Substitutions in a nanobody directed at LsrG

The target is LsrG from Thalassoglobus, a protein that degrades the bacterial signal autoinducer 2. The modelled site lies on its helices, where charged and hydrophobic side chains sit close together.

Target sequence: MFIVTVNFKAKPDKIEEFREAILFQAKSSRDNEAGCQQFDVVISQDDPSRFFVYEIYDDAAAFEVHKNSPHSAITGERVPDLIEERDLQIWTKIDG

Starting nanobody (VHH): QVKLEESGGGLVQAGGSLRLSCAASGSTISSFIVGWFRQAPGKEREFVADISSSGIFIYYADSVKGRFTIYRDNYKNTVYLQMNSLKPEDTAVYYCNALHLYTLEKYWGQGTQVTVSS

Structure prediction before any mutation:
Amino acid sequence: MFIVTVNFKAKPDKIEEFREAILFQAKSSRDNEAGCQQFDVVISQDDPSRFFVYEIYDDAAAFEVHKNSPHSAITGERVPDLIEERDLQIWTKIDG
Amino acid sequence: QVKLEESGGGLVQAGGSLRLSCAASGSTISSFIVGWFRQAPGKEREFVADISSSGIFIYYADSVKGRFTIYRDNYKNTVYLQMNSLKPEDTAVYYCNALHLYTLEKYWGQGTQVTVSS
Repeated sequence: MFIVTVNFKAKPDKIEEFREAILFQAKSSRDNEAGCQQFDVVISQDDPSRFFVYEIYDDAAAFEVHKNSPHSAITGERVPDLIEERDLQIWTKIDG
Repeated sequence: QVKLEESGGGLVQAGGSLRLSCAASGSTISSFIVGWFRQAPGKEREFVADISSSGIFIYYADSVKGRFTIYRDNYKNTVYLQMNSLKPEDTAVYYCNALHLYTLEKYWGQGTQVTVSS
């Protein structure tokens, strides 16, 4: 399994637009990518501008499909203007 | 309780047009990301189109791009799918689907039949 985590900090005045964008992305990936096993979006209980995204793909090739998807391009044009911070990390699942 | 009701299906000749409606009750549609899916007999359900709550993000399946248009009218609490240049392969039951932005609850309508004759 190919696991991706992303921490976002949305700009204070853009939290609602970012929420819309990331939830649209999550729904589109779950609906349209055969290699997307899971795409979860959660928000911090302490800071409403902080989002954590947990993504599971079949393999690295499935993640490449995700990155090159038209729905990813649609949201990717807007997201940089909505956020202050983005930290993406890639993991390998070792149990389960 | 939120309910989604599709309407506007029917029998149409190839090359014709239909407009499907997905009307919400029990909550405002403005809080939802709404999509259309379709399922032909003996086939898996397939994605048709999505529209975000504000209407800023819109995505179409390749098979319908340029022929179908998804749009919303929040005053009427309804999302529409305008289907032009219909083909026999567009024959299916069409379902609307909604994801609530804040509760994250998901809803499906019961479907509307579209039949395109040659």

All structures and outcomes here are computed, with a score of the modelled interface standing in for any measurement. Numbering is sequential along each chain rather than by an antibody scheme. Target residues are identified as such, and all others belong to the nanobody. Each design is built on the current lead, initially the starting sequence, and its substitutions are kept only if it ranks higher.

Design 1 is p.Ile58Ala + p.Lys106Arg. Ile58 in CDR2 grazes target Phe24 and Ile74, while Lys106 in CDR3 sits near the like charge of target Arg30. Predicted affinity is far lower, and no reliable pose emerges. Arginine keeps the positive charge, and alanine may remove support from CDR2, but their effects cannot be separated.

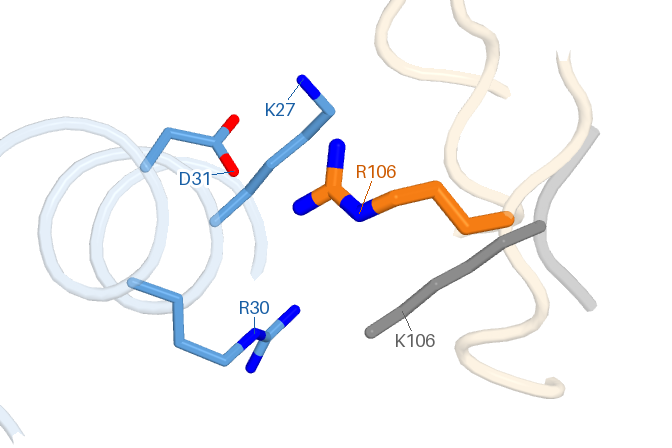
Overlaid on the earlier pose, p.Lys106Arg appears with the old side chain gray, the new one orange, and target Lys27, Arg30 and Asp31 blue. Each close-up shows one of several predicted models, with close polar atoms joined by dashes; the text counts only contacts that most of the models share.

Design 2 alters CDR2 with p.Ile51Pro + p.Ile56Leu. Ile51 lightly touches target Phe24, and Ile56 brushes target Glu17 and Arg78. The pair ranks far lower and cannot be placed with confidence. Such marginal contacts explain little, though proline may distort the strand leading into the loop.

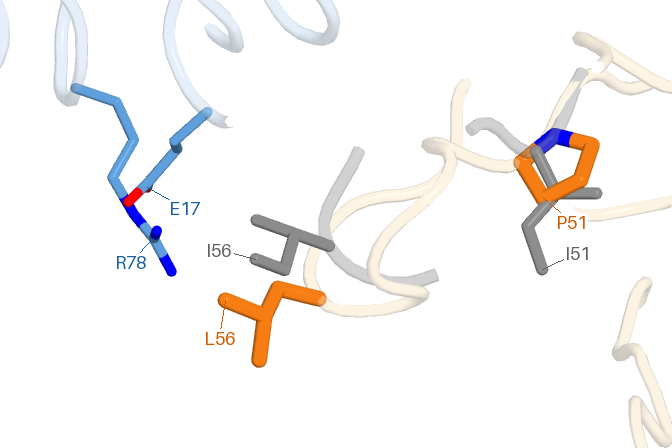
The substitutions p.Ile56Leu + p.Ile51Pro are overlaid on the earlier pose with target Glu17 and Arg78.

Design 3 carries p.Phe57Tyr + p.Leu101Lys. Phe57 in CDR2 rests against target Ala21, Phe24, Ile74, Thr75 and Arg78. Leu101 in CDR3 contacts target Leu23 and makes a backbone hydrogen bond to target Arg19. The changes are predicted to diminish binding sharply, leaving no dependable pose. Both bring polar groups to largely hydrophobic contacts, where burying them could be costly.

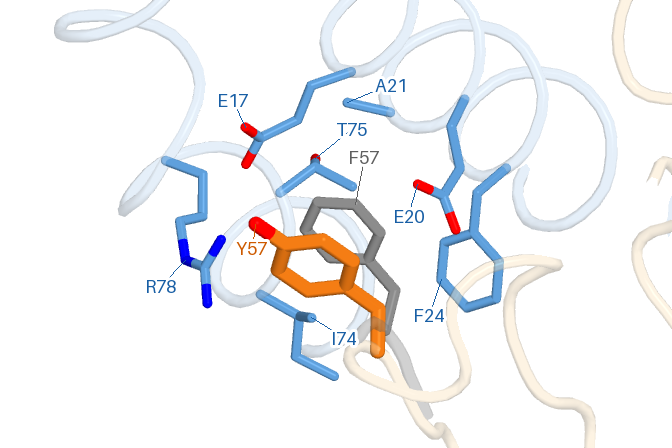
An overlay on the earlier pose shows p.Phe57Tyr among target Ala21, Phe24 and Ile74.

Design 4 combines p.Gly35Leu + p.Ile58Phe + p.Tyr102Leu. Gly35 in CDR1 just reaches target Lys27, Ile58 is peripheral, and Tyr102 in CDR3 lies against target Glu16 and Arg19, hydrogen bonding to the glutamate. The result is far inferior by the score, with uncertain geometry. Leucine cannot replace that hydrogen bond, and extra bulk at 35 or 58 may crowd the nanobody itself.

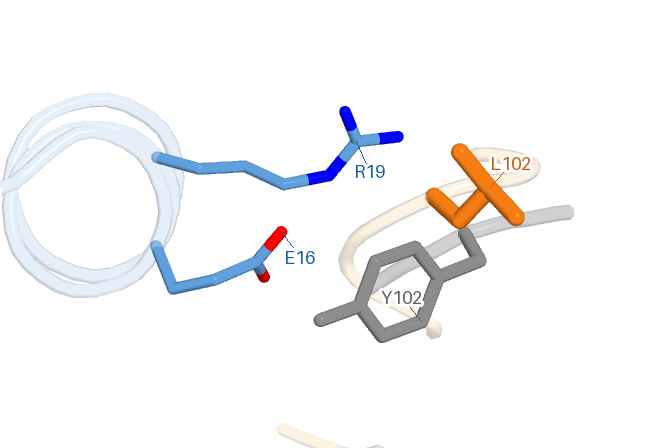
Target Glu16 and Arg19 accompany p.Tyr102Leu, laid onto the earlier pose.

Design 5, p.Phe57Tyr + p.Tyr102Met, changes the ring beside target Phe24 and the tyrosine bonded to target Glu16. Predicted affinity drops steeply, and the pose is unresolved. Both designs containing Tyr57 fare poorly, as do both lacking Tyr102. This suggests that a hydroxyl suits 102 better than 57, though neither change is tested alone.

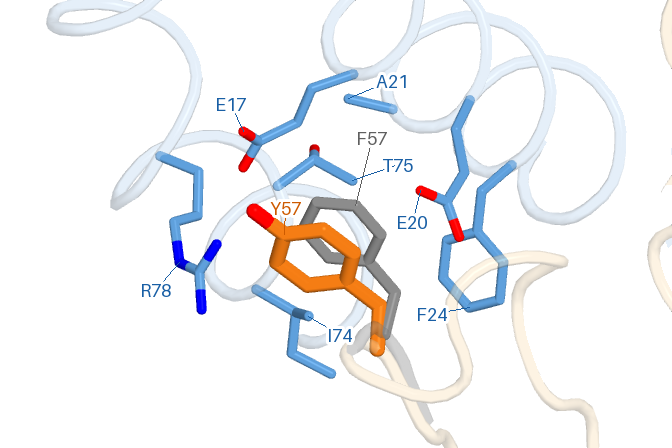
On the earlier pose, p.Phe57Tyr is drawn with target Phe24, Ile74, Thr75 and Arg78.

Design 6 introduces p.Ser31Asp + p.Ser53Pro + p.Phe57Leu. Ser31 in CDR1 has no consistent target contact, Ser53 in CDR2 makes backbone and side-chain hydrogen bonds to target Glu20, and Phe57 covers the patch around target Phe24. The combination is predicted to boost binding and becomes the current lead, carrying all three substitutions forward.

The nanobody's new Asp31 still has no steady partner. Pro53 trades the hydrogen bonds for packing against target Glu20, while Leu57 keeps the ring's contacts except for target Thr75. Elsewhere, Leu101 gains packing against target Arg19. Proline may hold CDR2 in a useful shape, and leucine may fit the patch while remaining nonpolar, but no single substitution can take the credit.

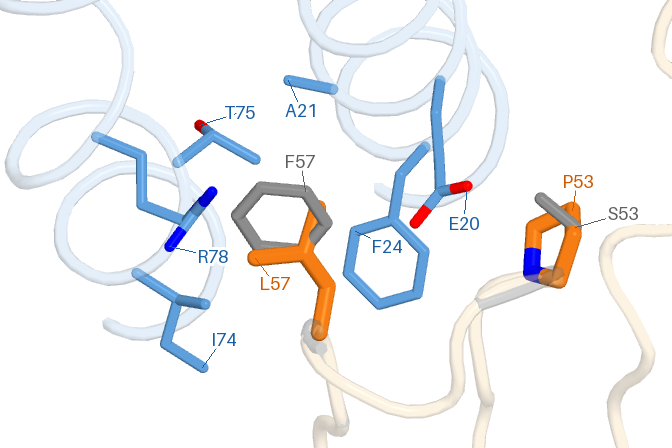
The substitutions p.Phe57Leu + p.Ser53Pro appear with target Glu20, Ala21, Phe24 and Ile74.

Design 7 makes p.Ser52Trp + p.Leu57Trp. Ser52 in CDR2 nestles against target Glu20 and Phe24 and hydrogen bonds to the glutamate, while Leu57 meets target Ala21, Phe24, Ile74 and Arg78. It ranks far below the current lead, without a credible pose. Two tryptophans probably demand too much room around the same target ring.

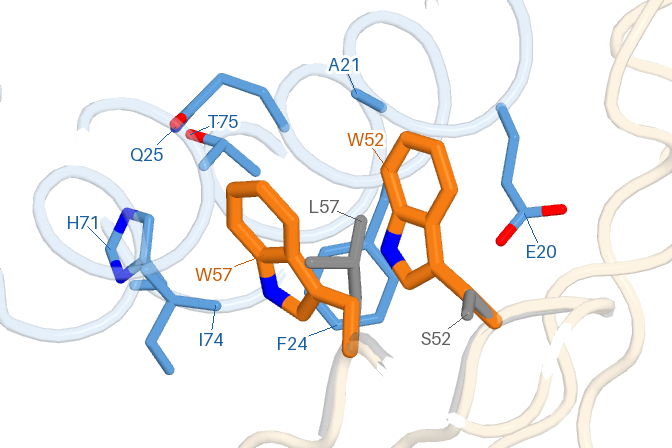
An overlay on the earlier pose sets p.Leu57Trp + p.Ser52Trp beside target Glu20, Phe24 and Ile74.

Design 8 is p.Asp50Tyr + p.Pro53His. Asp50 in CDR2 touches target Phe24 and forms a salt bridge with target Lys27, although it also lies near the negative target Asp31. Pro53 leans on target Glu20. Predicted affinity is much lower, and the arrangement is uncertain. Losing the salt bridge and proline's rigidity may outweigh any relief from charge repulsion.

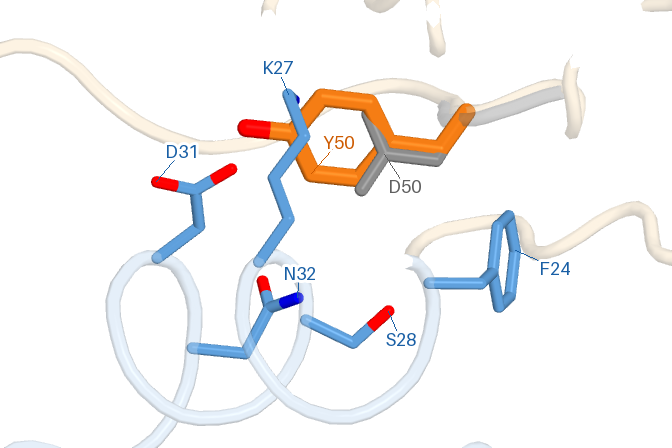
Laid onto the earlier pose, p.Asp50Tyr appears with target Phe24, Lys27 and Asp31.

Design 9 pairs p.Ile56Ala + p.Lys106Glu. In the current lead, Ile56 presses against target Arg78, and Lys106 remains near target Arg30. This design is superior by the score and takes over as the current lead, with both substitutions retained.

Ala56 only skims target Glu20 and Arg78, and Glu106 just reaches target Lys27, with no salt bridge modelled. The benefit plausibly comes from removing a positive charge beside a positive part of the target, which the earlier arginine did not do. Trimming position 56 may also contribute.

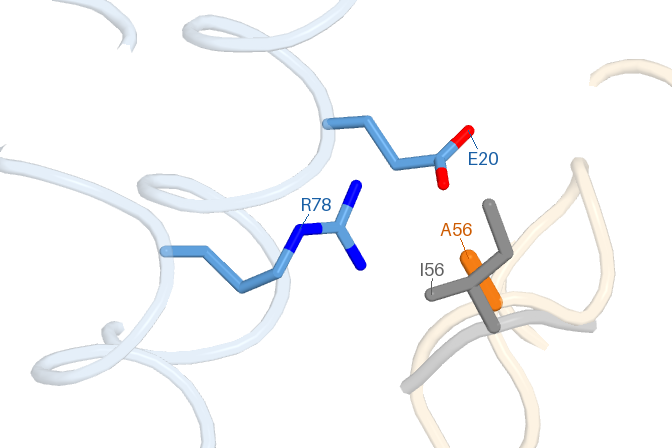
The substitution p.Ile56Ala is shown with target Glu20 and Arg78.

Design 10 brings p.Ser52Tyr + p.Leu99Val. Ser52 bonds to target Glu20, and Leu99 in CDR3 lies along target Lys27. The pair is predicted to diminish binding greatly and yields no trustworthy pose. Tyrosine may not fit the serine's space, and the shorter valine may fall short of the lysine.

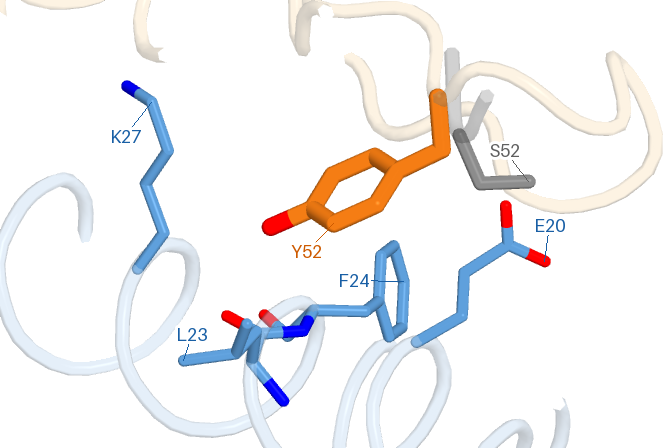
Target Glu20, Leu23, Phe24 and Lys27 are drawn around p.Ser52Tyr.

Design 11 contains p.Ser54Arg + p.Tyr59Arg + p.Tyr102Phe. In CDR2, Ser54 makes backbone and side-chain hydrogen bonds to target Glu20, and Tyr59 spans target Phe24, Pro70, His71 and Ile74. Tyr102 bonds to target Glu16. The design ranks much lower, with no settled placement. Likely costs include losing the bonding hydroxyls at 54 and 102 and replacing a packed ring with a flexible, charged chain.

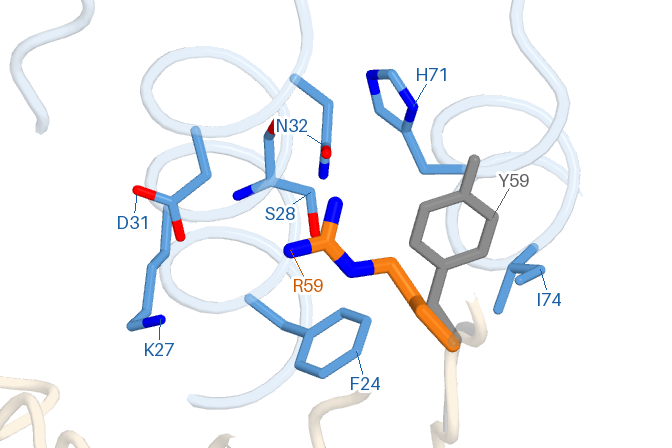
On the earlier pose, p.Tyr59Arg is shown near target Phe24, His71 and Ile74.

Design 12, p.Ser52His + p.Leu101Ala, replaces the serine beside target Glu20 and Phe24 and the leucine against target Arg19 and Leu23. By the score it is markedly inferior, and its contacts cannot be assigned. Histidine may crowd position 52, while alanine could keep a backbone hydrogen bond but offers little packing surface.

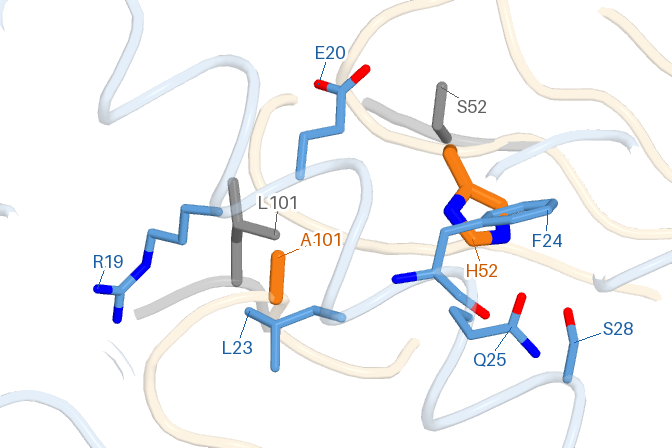
The earlier pose frames p.Ser52His + p.Leu101Ala with target Arg19, Glu20, Leu23 and Phe24.

Design 13 applies p.Ser52Ala + p.Ser54Tyr + p.Tyr59Leu. Both serines hydrogen bond to target Glu20, and Tyr59 covers the surface around target His71. Predicted affinity falls a long way, and no clear pose remains. Alanine adds no bulk, so any harm at 52 more likely reflects its missing hydroxyl, although the other substitutions could account for the loss.

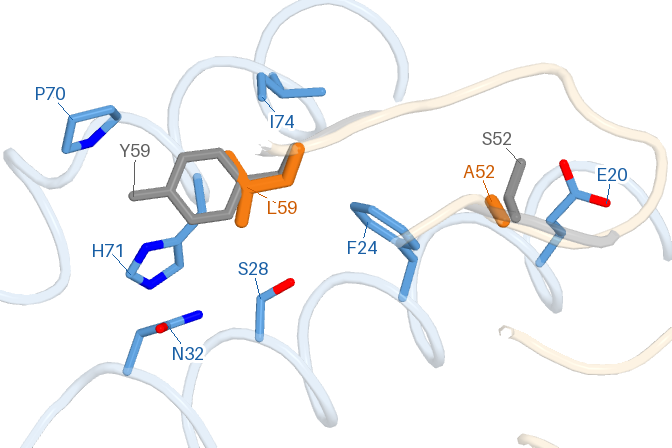
Overlaid on the earlier pose, p.Tyr59Leu + p.Ser52Ala appear with target Glu20, Phe24, Pro70 and His71.

Design 14 is p.Ser52Lys + p.Leu57Met. Ser52 engages target Glu20, and Leu57 now rests on just target Ala21 and Phe24. The variant ranks far lower and lacks a convincing pose. Lysine complements glutamate in charge, but it may be too long to reproduce serine's close hydrogen bond. Methionine's share is unknown.

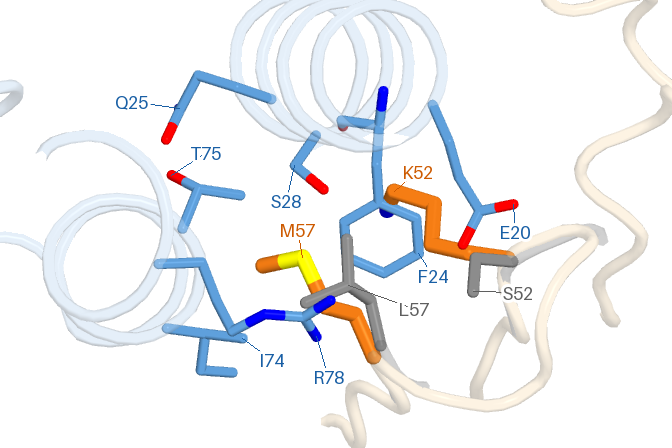
Target Glu20, Phe24 and Ile74 accompany p.Leu57Met + p.Ser52Lys on the earlier pose.

Design 15 joins p.Pro53Arg + p.Leu57Val + p.Leu101Tyr. Pro53 contacts target Glu20, Leu57 meets target Ala21 and Phe24, and Leu101 meets target Arg19 and Leu23. Binding is predicted to diminish severely, with the pose in doubt. A looser CDR2 and reshaped hydrophobic contacts may cost more than arginine could gain near the glutamate.

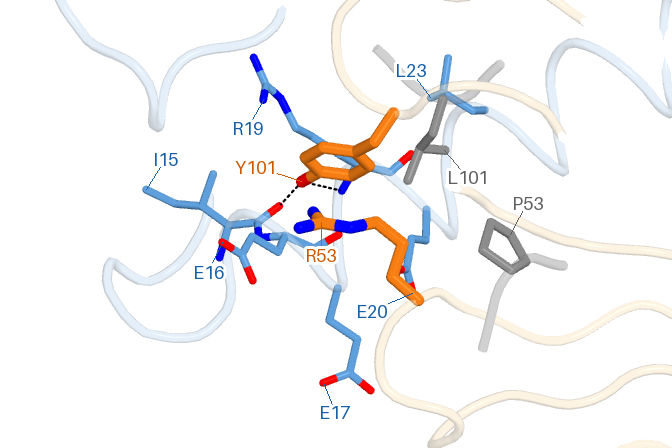
The substitutions p.Leu101Tyr + p.Pro53Arg are drawn with target Glu16, Arg19, Glu20 and Leu23.

Design 16 changes CDR3 through p.Leu99Glu + p.Leu101Tyr + p.Tyr102Glu. Leu99 touches target Lys27, Leu101 touches target Arg19 and Leu23, and Tyr102 engages target Glu16 and Arg19. It is far inferior by the score.

Glu99 stays against target Lys27 and adds a salt bridge to target Arg30. However, Tyr101 keeps its packing without the backbone hydrogen bond, Glu102 merely grazes target Arg19, and Leu104 loses contact with target Leu23. The new salt bridge apparently cannot offset these losses, and Glu102 may also be repelled by target Glu16.

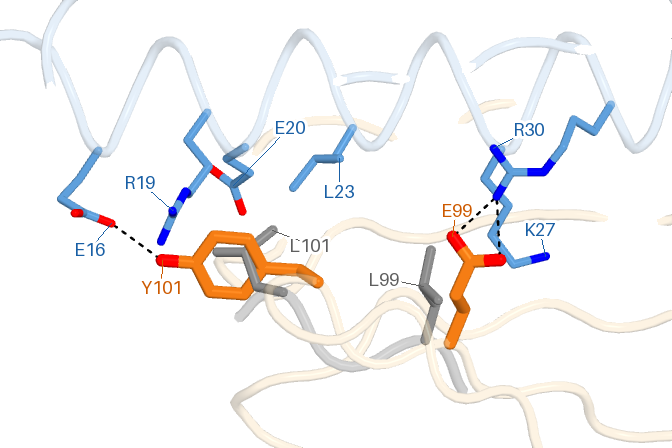
Target Arg19, Leu23, Lys27 and Arg30 are shown with p.Leu101Tyr + p.Leu99Glu.

Design 17 carries p.Asp50Gly + p.Ser52Asp + p.Ile58Val. Asp50 pairs with target Lys27, Ser52 bonds to target Glu20, and Ile58 skirts target Phe24 and Ile74. Predicted affinity is far lower, with no reliable geometry. The changes remove an acid beside a lysine and add one beside a glutamate, both plausibly unfavorable.

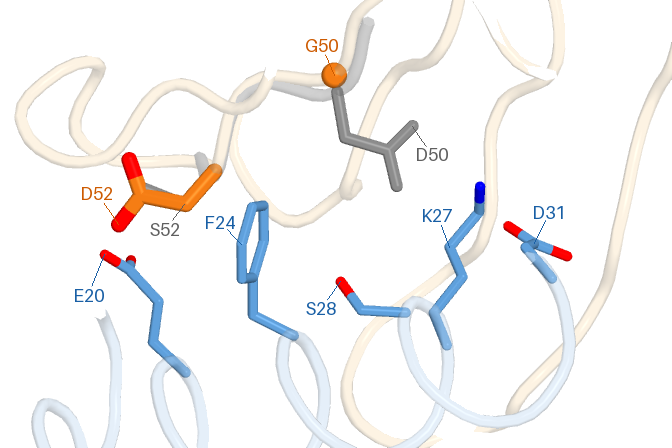
An overlay on the earlier pose shows p.Asp50Gly + p.Ser52Asp with target Glu20, Phe24 and Lys27.

Design 18 makes p.Ser54Gly + p.Tyr59Phe + p.Leu99Ser. Ser54 bonds to target Glu20, Tyr59 reaches from target Phe24 to target Pro70, and Leu99 flanks target Lys27. It ranks much lower and cannot be positioned confidently. Each substitution removes atoms from a contacting side chain, so lost bonding and packing may add up.

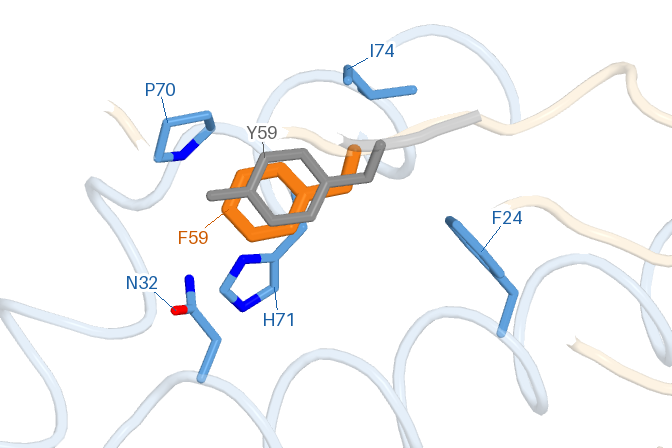
The substitution p.Tyr59Phe appears among target Phe24, Pro70, His71 and Ile74.

The best overall is design 9, which carries p.Ser31Asp + p.Ser53Pro + p.Ile56Ala + p.Phe57Leu + p.Lys106Glu. It ranks far higher than the start, and its predicted interface is moderately confident.

Final sequence: QVKLEESGGGLVQAGGSLRLSCAASGSTISDFIVGWFRQAPGKEREFVADISPSGALIYYADSVKGRFTIYRDNYKNTVYLQMNSLKPEDTAVYYCNALHLYTLEEYWGQGTQVTVSS

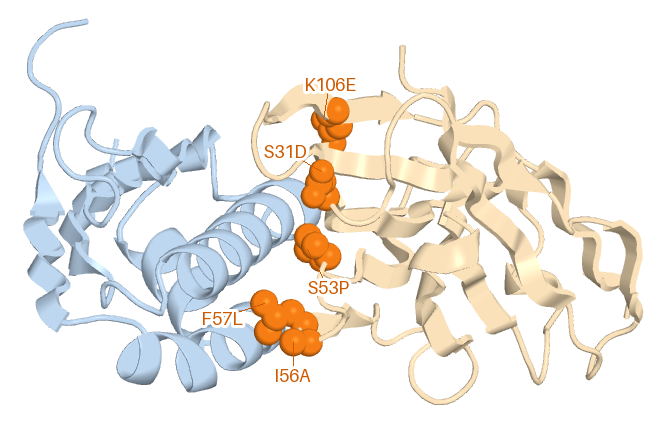
The whole final complex shows the target in pale blue and the nanobody in pale orange, with side chains that differ from the start as orange spheres.

The predictions favor a binder that meets target Glu20 with small hydrogen-bonding side chains at 52 and 54, on either side of Pro53. They favor a nonpolar leucine at 57 and an aromatic tyrosine at 59 around target Phe24. Target Lys27 is held by the acidic Asp50, a hydrogen bond from Asn97, and packing from Ile33 and Leu99. In CDR3, leucines at 101 and 104 cover target Leu23, and Tyr102 bonds to target Glu16. Framework Phe37 and Phe47 add contacts with target Asp31 and Asn32.

At the edges, the predictions favor a small residue at 56 together with an acid at 106. They argue against bulk or charge at 52, tyrosine or tryptophan at 57, a positive charge near target Arg30, and giving up established CDR3 contacts for one salt bridge. Because every design changes several residues, each of these preferences is an inference from combinations.